# Mutations in a minibinder against a roadblock/LC7 protein

The target is a roadblock/LC7 domain-containing protein from an unclassified Salinibacterium.

Target sequence: MTAAHKDKEIINAARAALDALKATCPSLVFATLVTDDGFEVASYPASHQDDGGLAGMSSSVQALADAVGREMEVGESDYVIIASRGGHIIQRRVPGLPLVLAAVFDHAETLGKALSVSRVSAERLGRIRASTAATPAA

Starting binder: SMSLEEFARRLMEYLIELFANNGKDPEKHREILQKAAALARRFAKENGMTDEEAKEFFKGGLIMAKPEAAEELNKQ

Co-folded model of the target and the binder:
Amino acid sequence: MTAAHKDKEIINAARAALDALKATCPSLVFATLVTDDGFEVASYPASHQDDGGLAGMSSSVQALADAVGREMEVGESDYVIIASRGGHIIQRRVPGLPLVLAAVFDHAETLGKALSVSRVSAERLGRIRASTAATPAA
Amino acid sequence: SMSLEEFARRLMEYLIELFANNGKDPEKHREILQKAAALARRFAKENGMTDEEAKEFFKGGLIMAKPEAAEELNKQ
């Protein structure tokens, strides 16, 4: 009924997911959860409002990853890593919700841990509707 | 043969072009995506990946890097 970026339950869960991610991983610099349409649902730090920056970049990253995945016949990649001088950006889909997580970690964090905590965070967030979503096992 | 560093750097260049285009020129949008796809195919081929190895590599994730970070990717 309500779009994800206007759904209070999803917004609150998204904010909690980012807070938990920061608690698990102090190296988190900032993060955003955006809809497939590019609407920001939550950010860390709170009140970060850079739709022309990280959120806008997310859709371009996703388009590029989709093009590569289509060419290589793998569909959509599980995640995208963007390495920069200040750290890593990990982008991945939230399974079960129409959301993408983009998280920036500084270089104090290992790439492996950044990937693992980002995956766990996205998977946990995606399961907030598992009791009401009849998603069959394979 | 193309290293992971070079691949990641070139993809970042395409990302920057795609973001700068911002949907303004649909044909350029498609061209950039086609070039990125071709680059991925070339990377897999030049690194001697079997079809299965390439699928596993790209299914696992996609890496982009700014020039200074790309150097760090290949130090090991």
């Amino acid at each position: 009924m309500t779009a994800a970026h206007k759904d209070k339950e999803i917004i609150n869960a998204a904010r909690a997911a980012l807070d938990a991610l920061k608690a698990t991983c102090p190296s988190l610099v900032f993060a955003t959860l955006v809809t497939d349409d590019g609407f920001e649902v939550a950010s860390y730090p709170a009140s970060h409002q850079d739709d022309g920056g990280l959120a806008g970049m997310s859709s371009s990253v996703q388009a590029l990853a989709d093009a590569v995945g289509r060419e290589m016949e793998v569909g959509e990649s599980d995640y995208v890593i963007i390495a920069s001088r200040g750290g890593h950006i990990i982008q991945r889909r939230v399974p079960g919700l129409p959301l993408v997580l983009a998280a920036v970690f500084d270089h104090a964090e290992t790439l492996g841990k950044a990937l693992s905590v980002s995956r766990v965070s996205a998977e946990r967030l995606g399961r907030i509707r598992a009791s009401t979503a009849a998603t069959p096992a394979a | 043969s193309m290293s992971l560093e070079e691949f990641a750097r070139r993809l970042m260049e395409y990302l920057i072009e795609l973001f700068a285009n911002n949907g303004k020129d649909p044909e350029k949008h498609r061209e950039i995506l086609q070039k990125a796809a071709a680059l991925a195919r070339r990377f897999a081929k030049e690194n001697g990946m079997t079809d299965e190895e390439a699928k596993e590599f790209f299914k696992g994730g996609l890496i982009m890097a700014k020039p200074e970070a790309a150097e760090e990717l290949n130090k090991q």

Every structure and binding change we discuss is a computational prediction, and none has been measured.

1. We begin with L to N at position 15, in the binder's first helix, and predicted binding improves. The leucine lies against the target's M57, S60, V61 and L64. Asparagine gives up M57, keeps the others, and hydrogen-bonds to S60 and the backbone of V61. A small amide seems to suit this spot because it finds polar partners among the greasy ones. This variant becomes the parent, the design we build on.

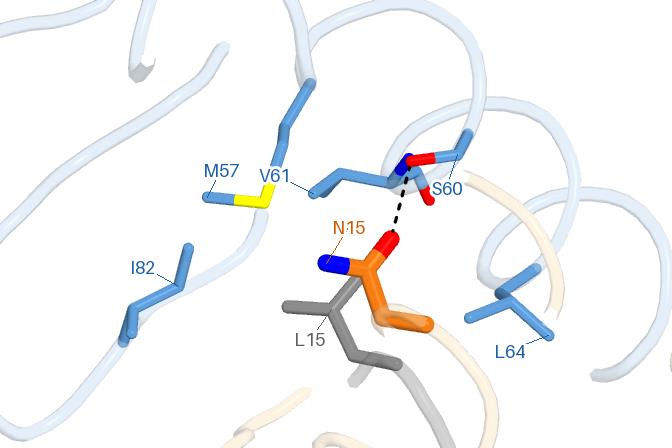
L to N at binder position 15 beside target M57, S60, V61 and L64, with the old side chain gray, the new one orange and target residues blue. In every panel, a dashed line is a polar contact in that particular model; a bond that most other predictions lack is treated as absent in the text.

2. Following M to Y at position 12, in the same helix, the binder is expected to bind more tightly. Both side chains rest on the target's I82, so the broad, rigid ring may simply cover it better. The binder's M64 also gains contact with I82, while its N15 loses some packing but keeps its hydrogen bonds. We carry Y12 forward.

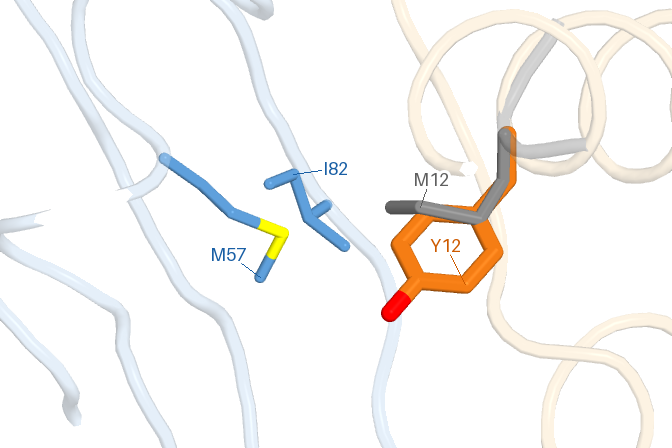
M to Y at binder position 12, with target M57 and I82.

3. G to S at position 60, at the end of the third helix, gives predicted binding about equal to the parent's. Either residue only grazes the target's D78 and Y79, and the added hydroxyl finds no partner there. The parent stays.

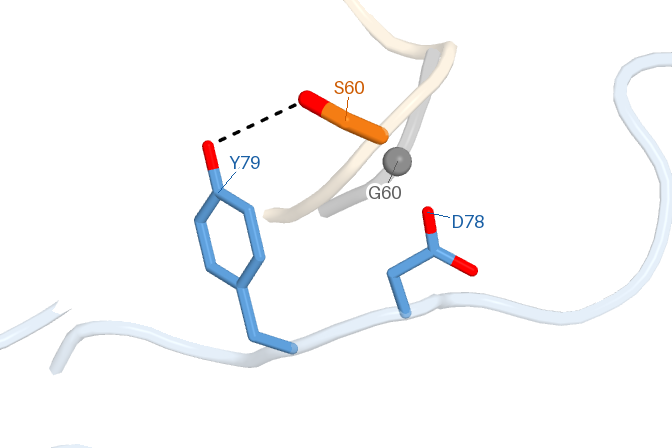
G to S at binder position 60, with target D78 and Y79.

4. With F to L at position 19, R to P at 41 and M to H at 64, computed affinity turns out far lower. In the first helix, residue 19 leaves the target's G56 and M57 for S60. In the second, proline cannot make the arginine's salt bridge to target E71. On the binder's strand, histidine loses the methionine's contacts with target V61, L64 and V80, and its backbone bond to A83. Any of these could be costly, and we keep none.

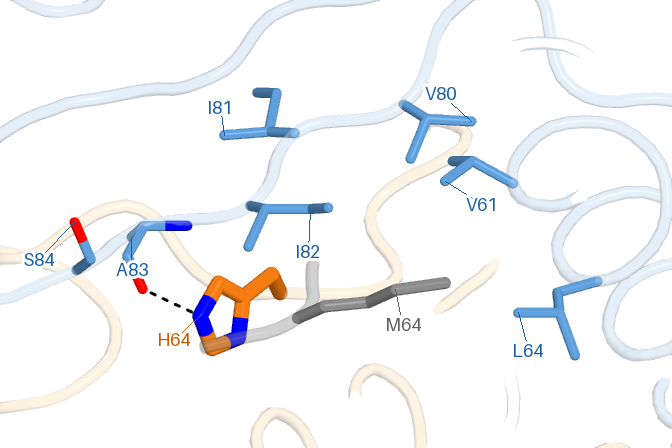
M to H at binder position 64, with target V61, L64 and V80 through S84.

5. The variant with L to W at position 11, R to F at 41 and E to Q at 68 is predicted to be strongly affinity-reducing. It cannot be placed reliably on the target, so we have only the old contacts to go on. The binder's L11 skims target L64 and V68, its R41 pairs with E71, and its loop residue E68 lies against R85. Crowding by tryptophan or a lost charge pair is plausible, and we discard the set.

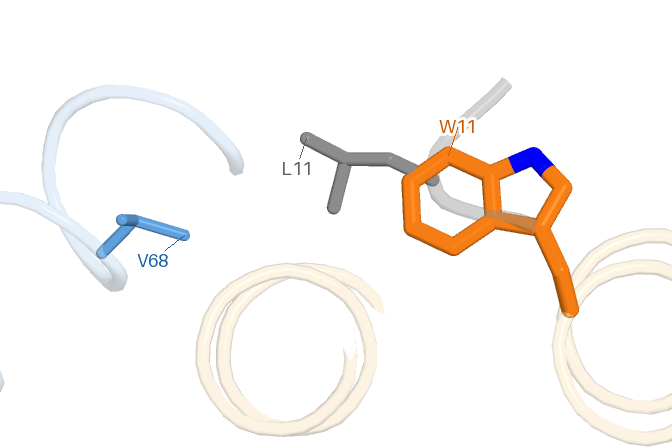
L to W at binder position 11, overlaid on the parent's pose, with target V68.

6. In the presence of K to Y at position 55, F to L at 58 and L to R at 73, modelled binding appears greatly diminished. Again the binding geometry is uncertain. In the parent's third helix, K55 forms a salt bridge with target E73 and F58 covers V68 and M72, while L73, in the fourth helix, only brushes target A83. Losing a charge and a ring together may be too much, but we cannot divide the blame. The parent stands.

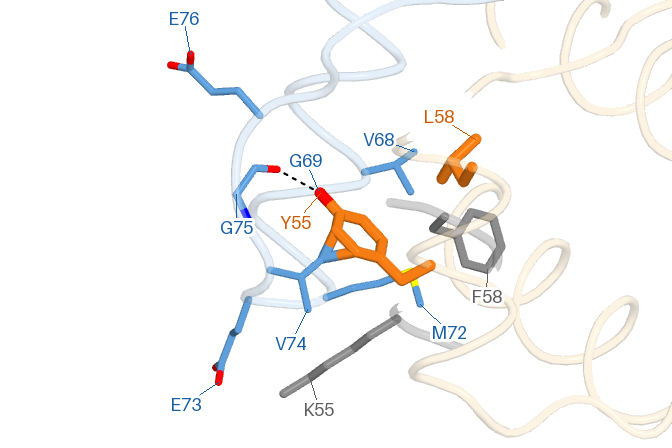
K to Y at binder position 55 and F to L at 58, with target V68, M72, E73 and V74.

7. Next is A to G at position 65, in the binder's strand, and predicted binding worsens. Neither residue makes much contact with target A83, but the neighboring binder K66 loses its hold on S84. Glycine's flexibility may loosen the end of the strand, so alanine stays.

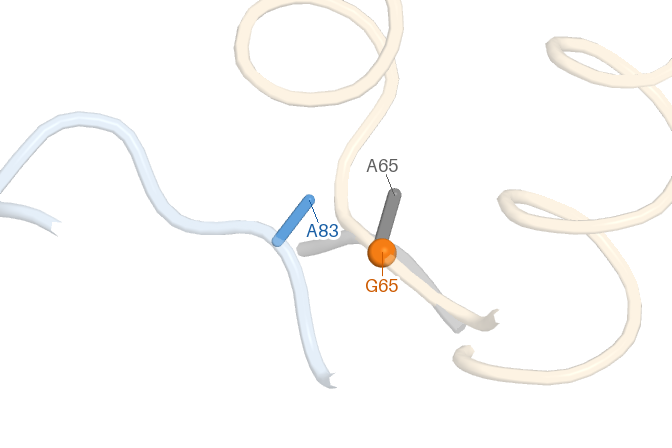
A to G at binder position 65, with target A83.

8. Following K to E at position 66, just past the strand, the binder should bind about as tightly as the parent, by prediction. The backbone bond to target A83 and the contact with S84 survive, and a hydrogen bond to the backbone of R85 appears. Charge seems to matter little here, perhaps because the main chain does much of the work. The parent is unchanged.

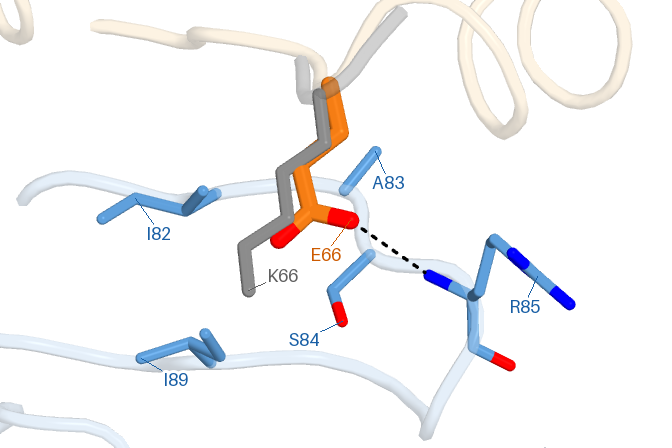
K to E at binder position 66, with target A83, S84 and R85.

9. N to D at position 22 produces essentially the same computed binding as the parent. This loop residue has no lasting contact with the target in either form, which probably explains why the new charge goes unnoticed. We leave it behind.

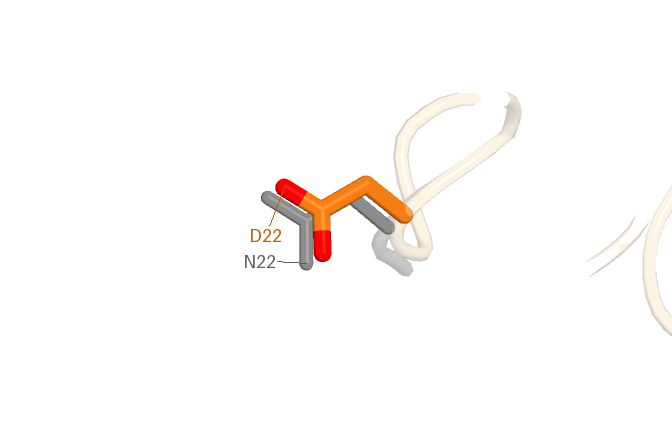
N to D at binder position 22, with no target residue near enough to draw.

10. Predicted affinity after L to Q at position 18, in the first helix, turns out about unchanged. Glutamine still meets target S60 but lets go of L64, while the binder's N15 regains contact with V61. The two shifts may offset each other, and we stay with leucine.

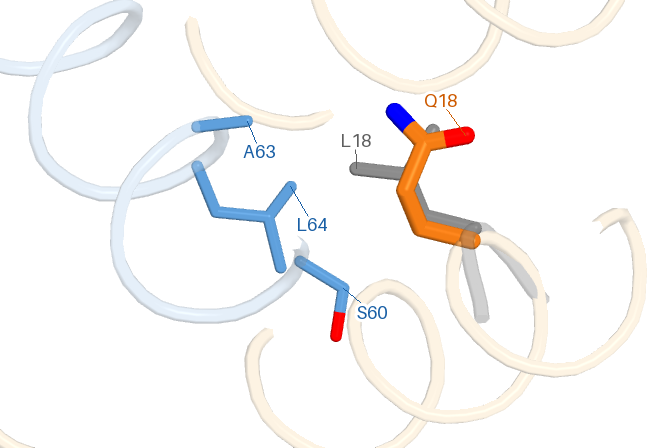
L to Q at binder position 18, with target S60, A63 and L64.

11. Combining L to V at position 11, F to Y at 58 and E to A at 68 gives a variant modelled as sharply affinity-reducing. Residue 11 remains marginal, residue 58 still covers target V68 and M72, and residue 68 still meets R85. Elsewhere, the binder's A40, I63 and M64 lose contact with target M72, I81 and V80, respectively. A hydroxyl may sit poorly on that nonpolar patch, but the contacts single out no cause. We drop all three.

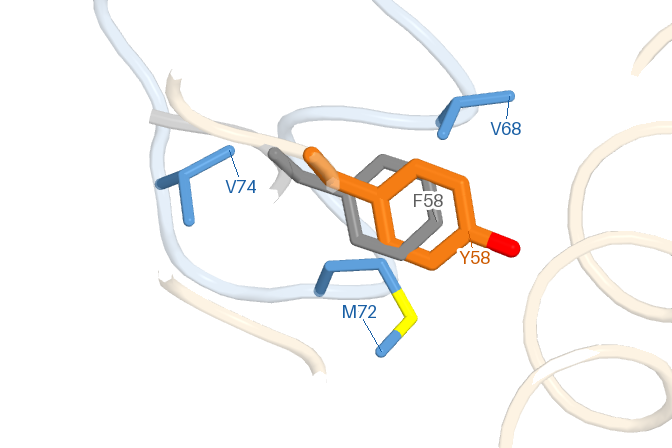
F to Y at binder position 58, with target V68, M72 and V74.

12. With I to V at position 63, in the strand, predicted binding appears largely unaffected. Valine reaches target I81 just as isoleucine does, and the binder's L73 settles against A83. The extra carbon looks dispensable, and the parent remains.

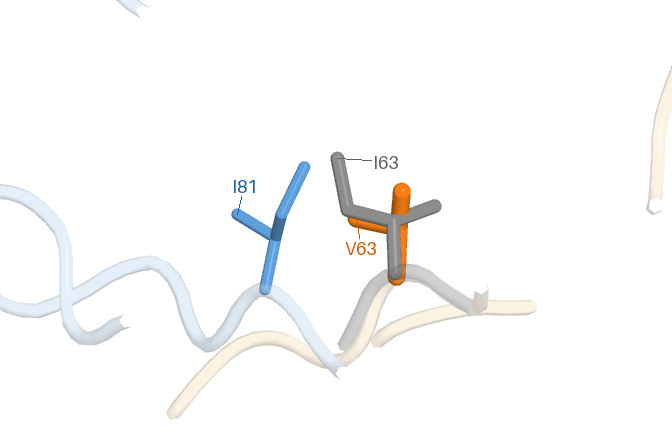
I to V at binder position 63, with target I81.

13. Now we take L to V at position 18, and computed binding holds. The shorter side chain keeps contact with target S60 and L64. Together with the glutamine result, this suggests a fairly forgiving site. Valine is not adopted.

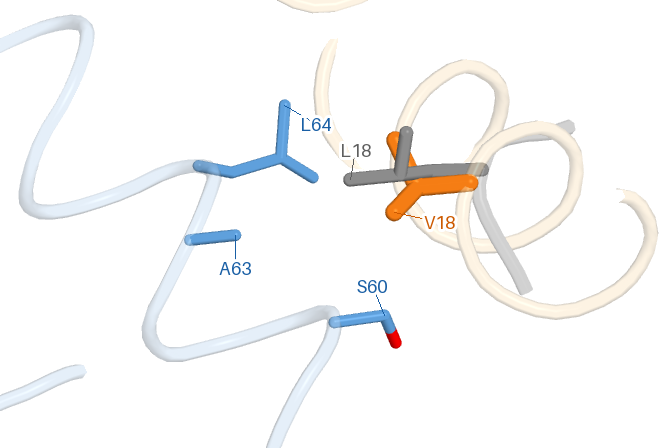
L to V at binder position 18, with target S60, A63 and L64.

14. Following L to F at position 18, I to A at 32 and K to R at 66, the binder is predicted to bind far less tightly. The phenylalanine touches target S60 and A63 but not L64, and the binder's N15 loses its hydrogen bond to S60. Arginine keeps the lysine's contacts. Residue 32, in the second helix, has no regular target partner, though shrinking it could weaken the binder's fold. Bulk at 18 is another possibility, and we reject the set without isolating either.

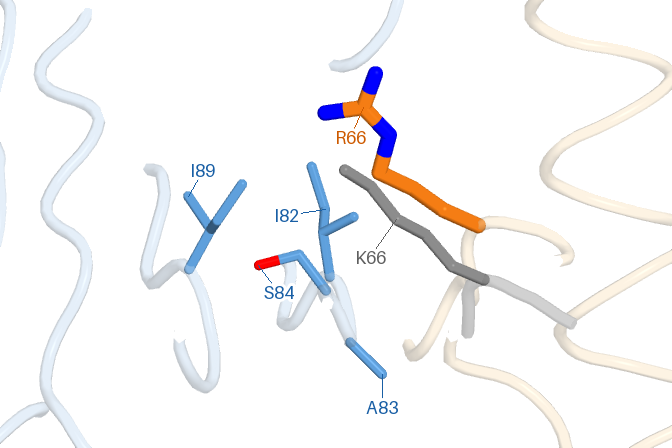
K to R at binder position 66, with target I82, A83 and S84.

15. G to S at position 60, I to P at 63 and K to E at 66 together produce tighter predicted binding than the parent. Serine stays peripheral, proline largely withdraws from target I81, and glutamate adds a hydrogen bond to S84. Nearby, the binder's F58 and K59 gain hydrogen bonds along target E76, S77 and D78. The serine and glutamate were each neutral alone, so proline may help by stiffening the strand, or the mutations may cooperate. Proline is not tested by itself, and all three enter the new parent.

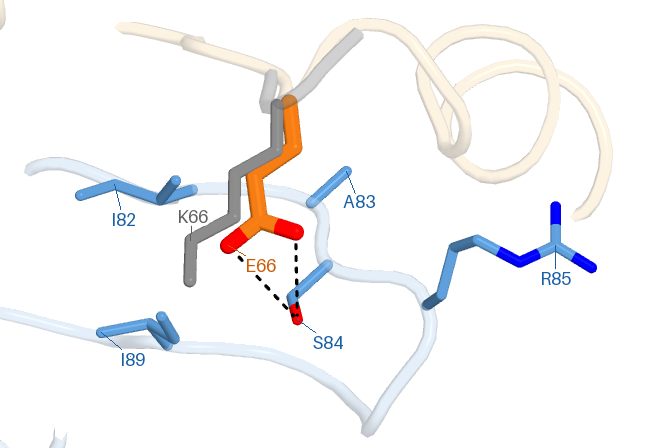
K to E at binder position 66, with target A83, S84 and R85.

16. Computed affinity after K to E at position 59, in the third helix, turns out lower. The lysine forms a salt bridge with target D78 and a hydrogen bond to the backbone of E76. Glutamate loses both, and the binder's K55 also parts from E73. This acidic target loop probably repels another negative charge, so we keep lysine.

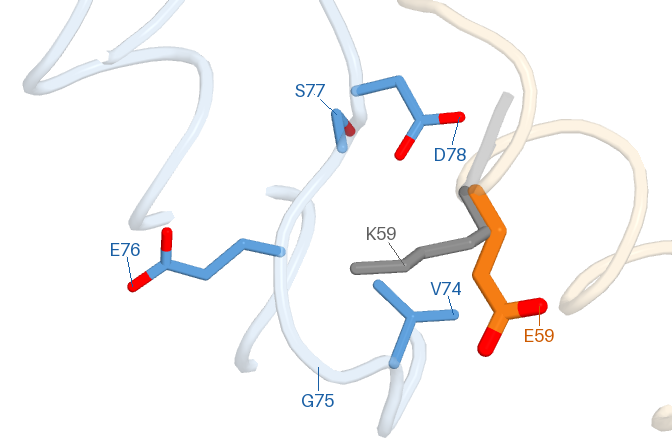
K to E at binder position 59, with target V74, E76, S77 and D78.

17. F to W at position 58 classifies, by prediction, as affinity-reducing. Tryptophan retains the contacts with target V68, M72 and S77. However, the binder's K55 loses its salt bridge to E73, and its K59 comes off V74. The larger ring may nudge the helix away from that loop, and phenylalanine stays.

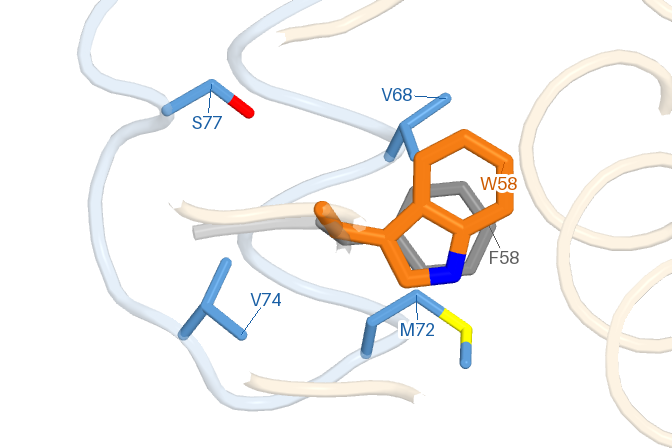
F to W at binder position 58, with target V68, M72, V74 and S77.

18. In the presence of Y to N at position 12, A to P at 40 and A to R at 54, modelled binding appears much weaker. Residues 40 and 54 both gain contact with target M72, the arginine through a hydrogen bond to its backbone. But residue 12 no longer reaches I82, and the binder's K55 loses E73. Those losses, or a proline distorting the second helix, could outweigh the gains. We keep the parent.

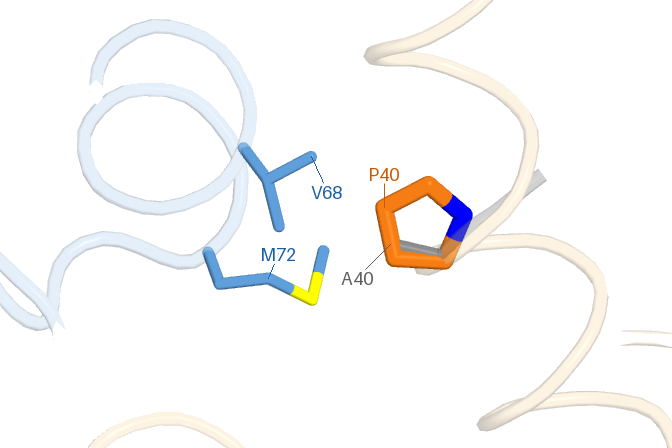
A to P at binder position 40, with target V68 and M72.

The best design overall is variant 15, which carries Y12, N15, S60, P63 and E66. Its predicted binding is far better than the starting binder's, and its modelled interface is well defined.

Final binder: SMSLEEFARRLYEYNIELFANNGKDPEKHREILQKAAALARRFAKENGMTDEEAKEFFKSGLPMAEPEAAEELNKQ

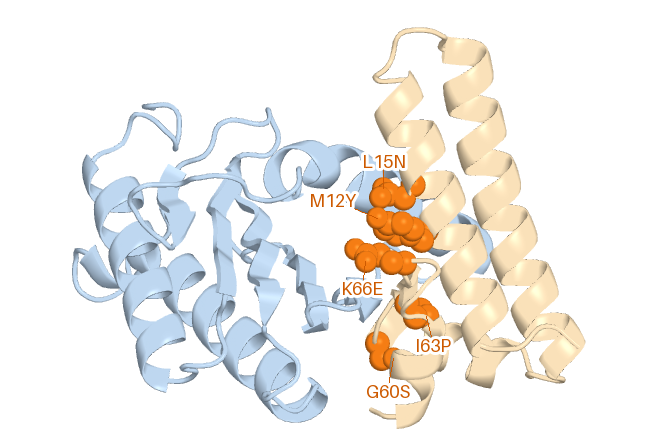
The final complex, with the target pale blue, the binder pale orange and the side chains that differ from the start as orange spheres.

So what does this target want? The predictions favor a binder strand that pairs, backbone to backbone, with target Y79, I81 and A83, while the binder's L62 and M64 supply nonpolar side chains alongside. Against the target's helix, they favor a small hydrogen-bonding amide at binder position 15, and over target I82, an aromatic ring at 12. The binder's F19, L33, A40 and F58 cover more of that helix, though of these only F58 is changed alone, and there phenylalanine is preferred to tryptophan.

The favored design also meets the target's acidic E71, E73 and D78 with the binder's R41, K55 and K59, respectively, and the evidence is most direct for K59. Positions 18, 22, 60, 63 and 66 tolerate the single substitutions tried, and S60, P63 and E66 are favored as a set. The predictions argue against an acid at 59, extra bulk at 58 and glycine at 65. More tentatively, they discourage proline in the second helix and combinations that strip away the salt bridges or the nonpolar cover.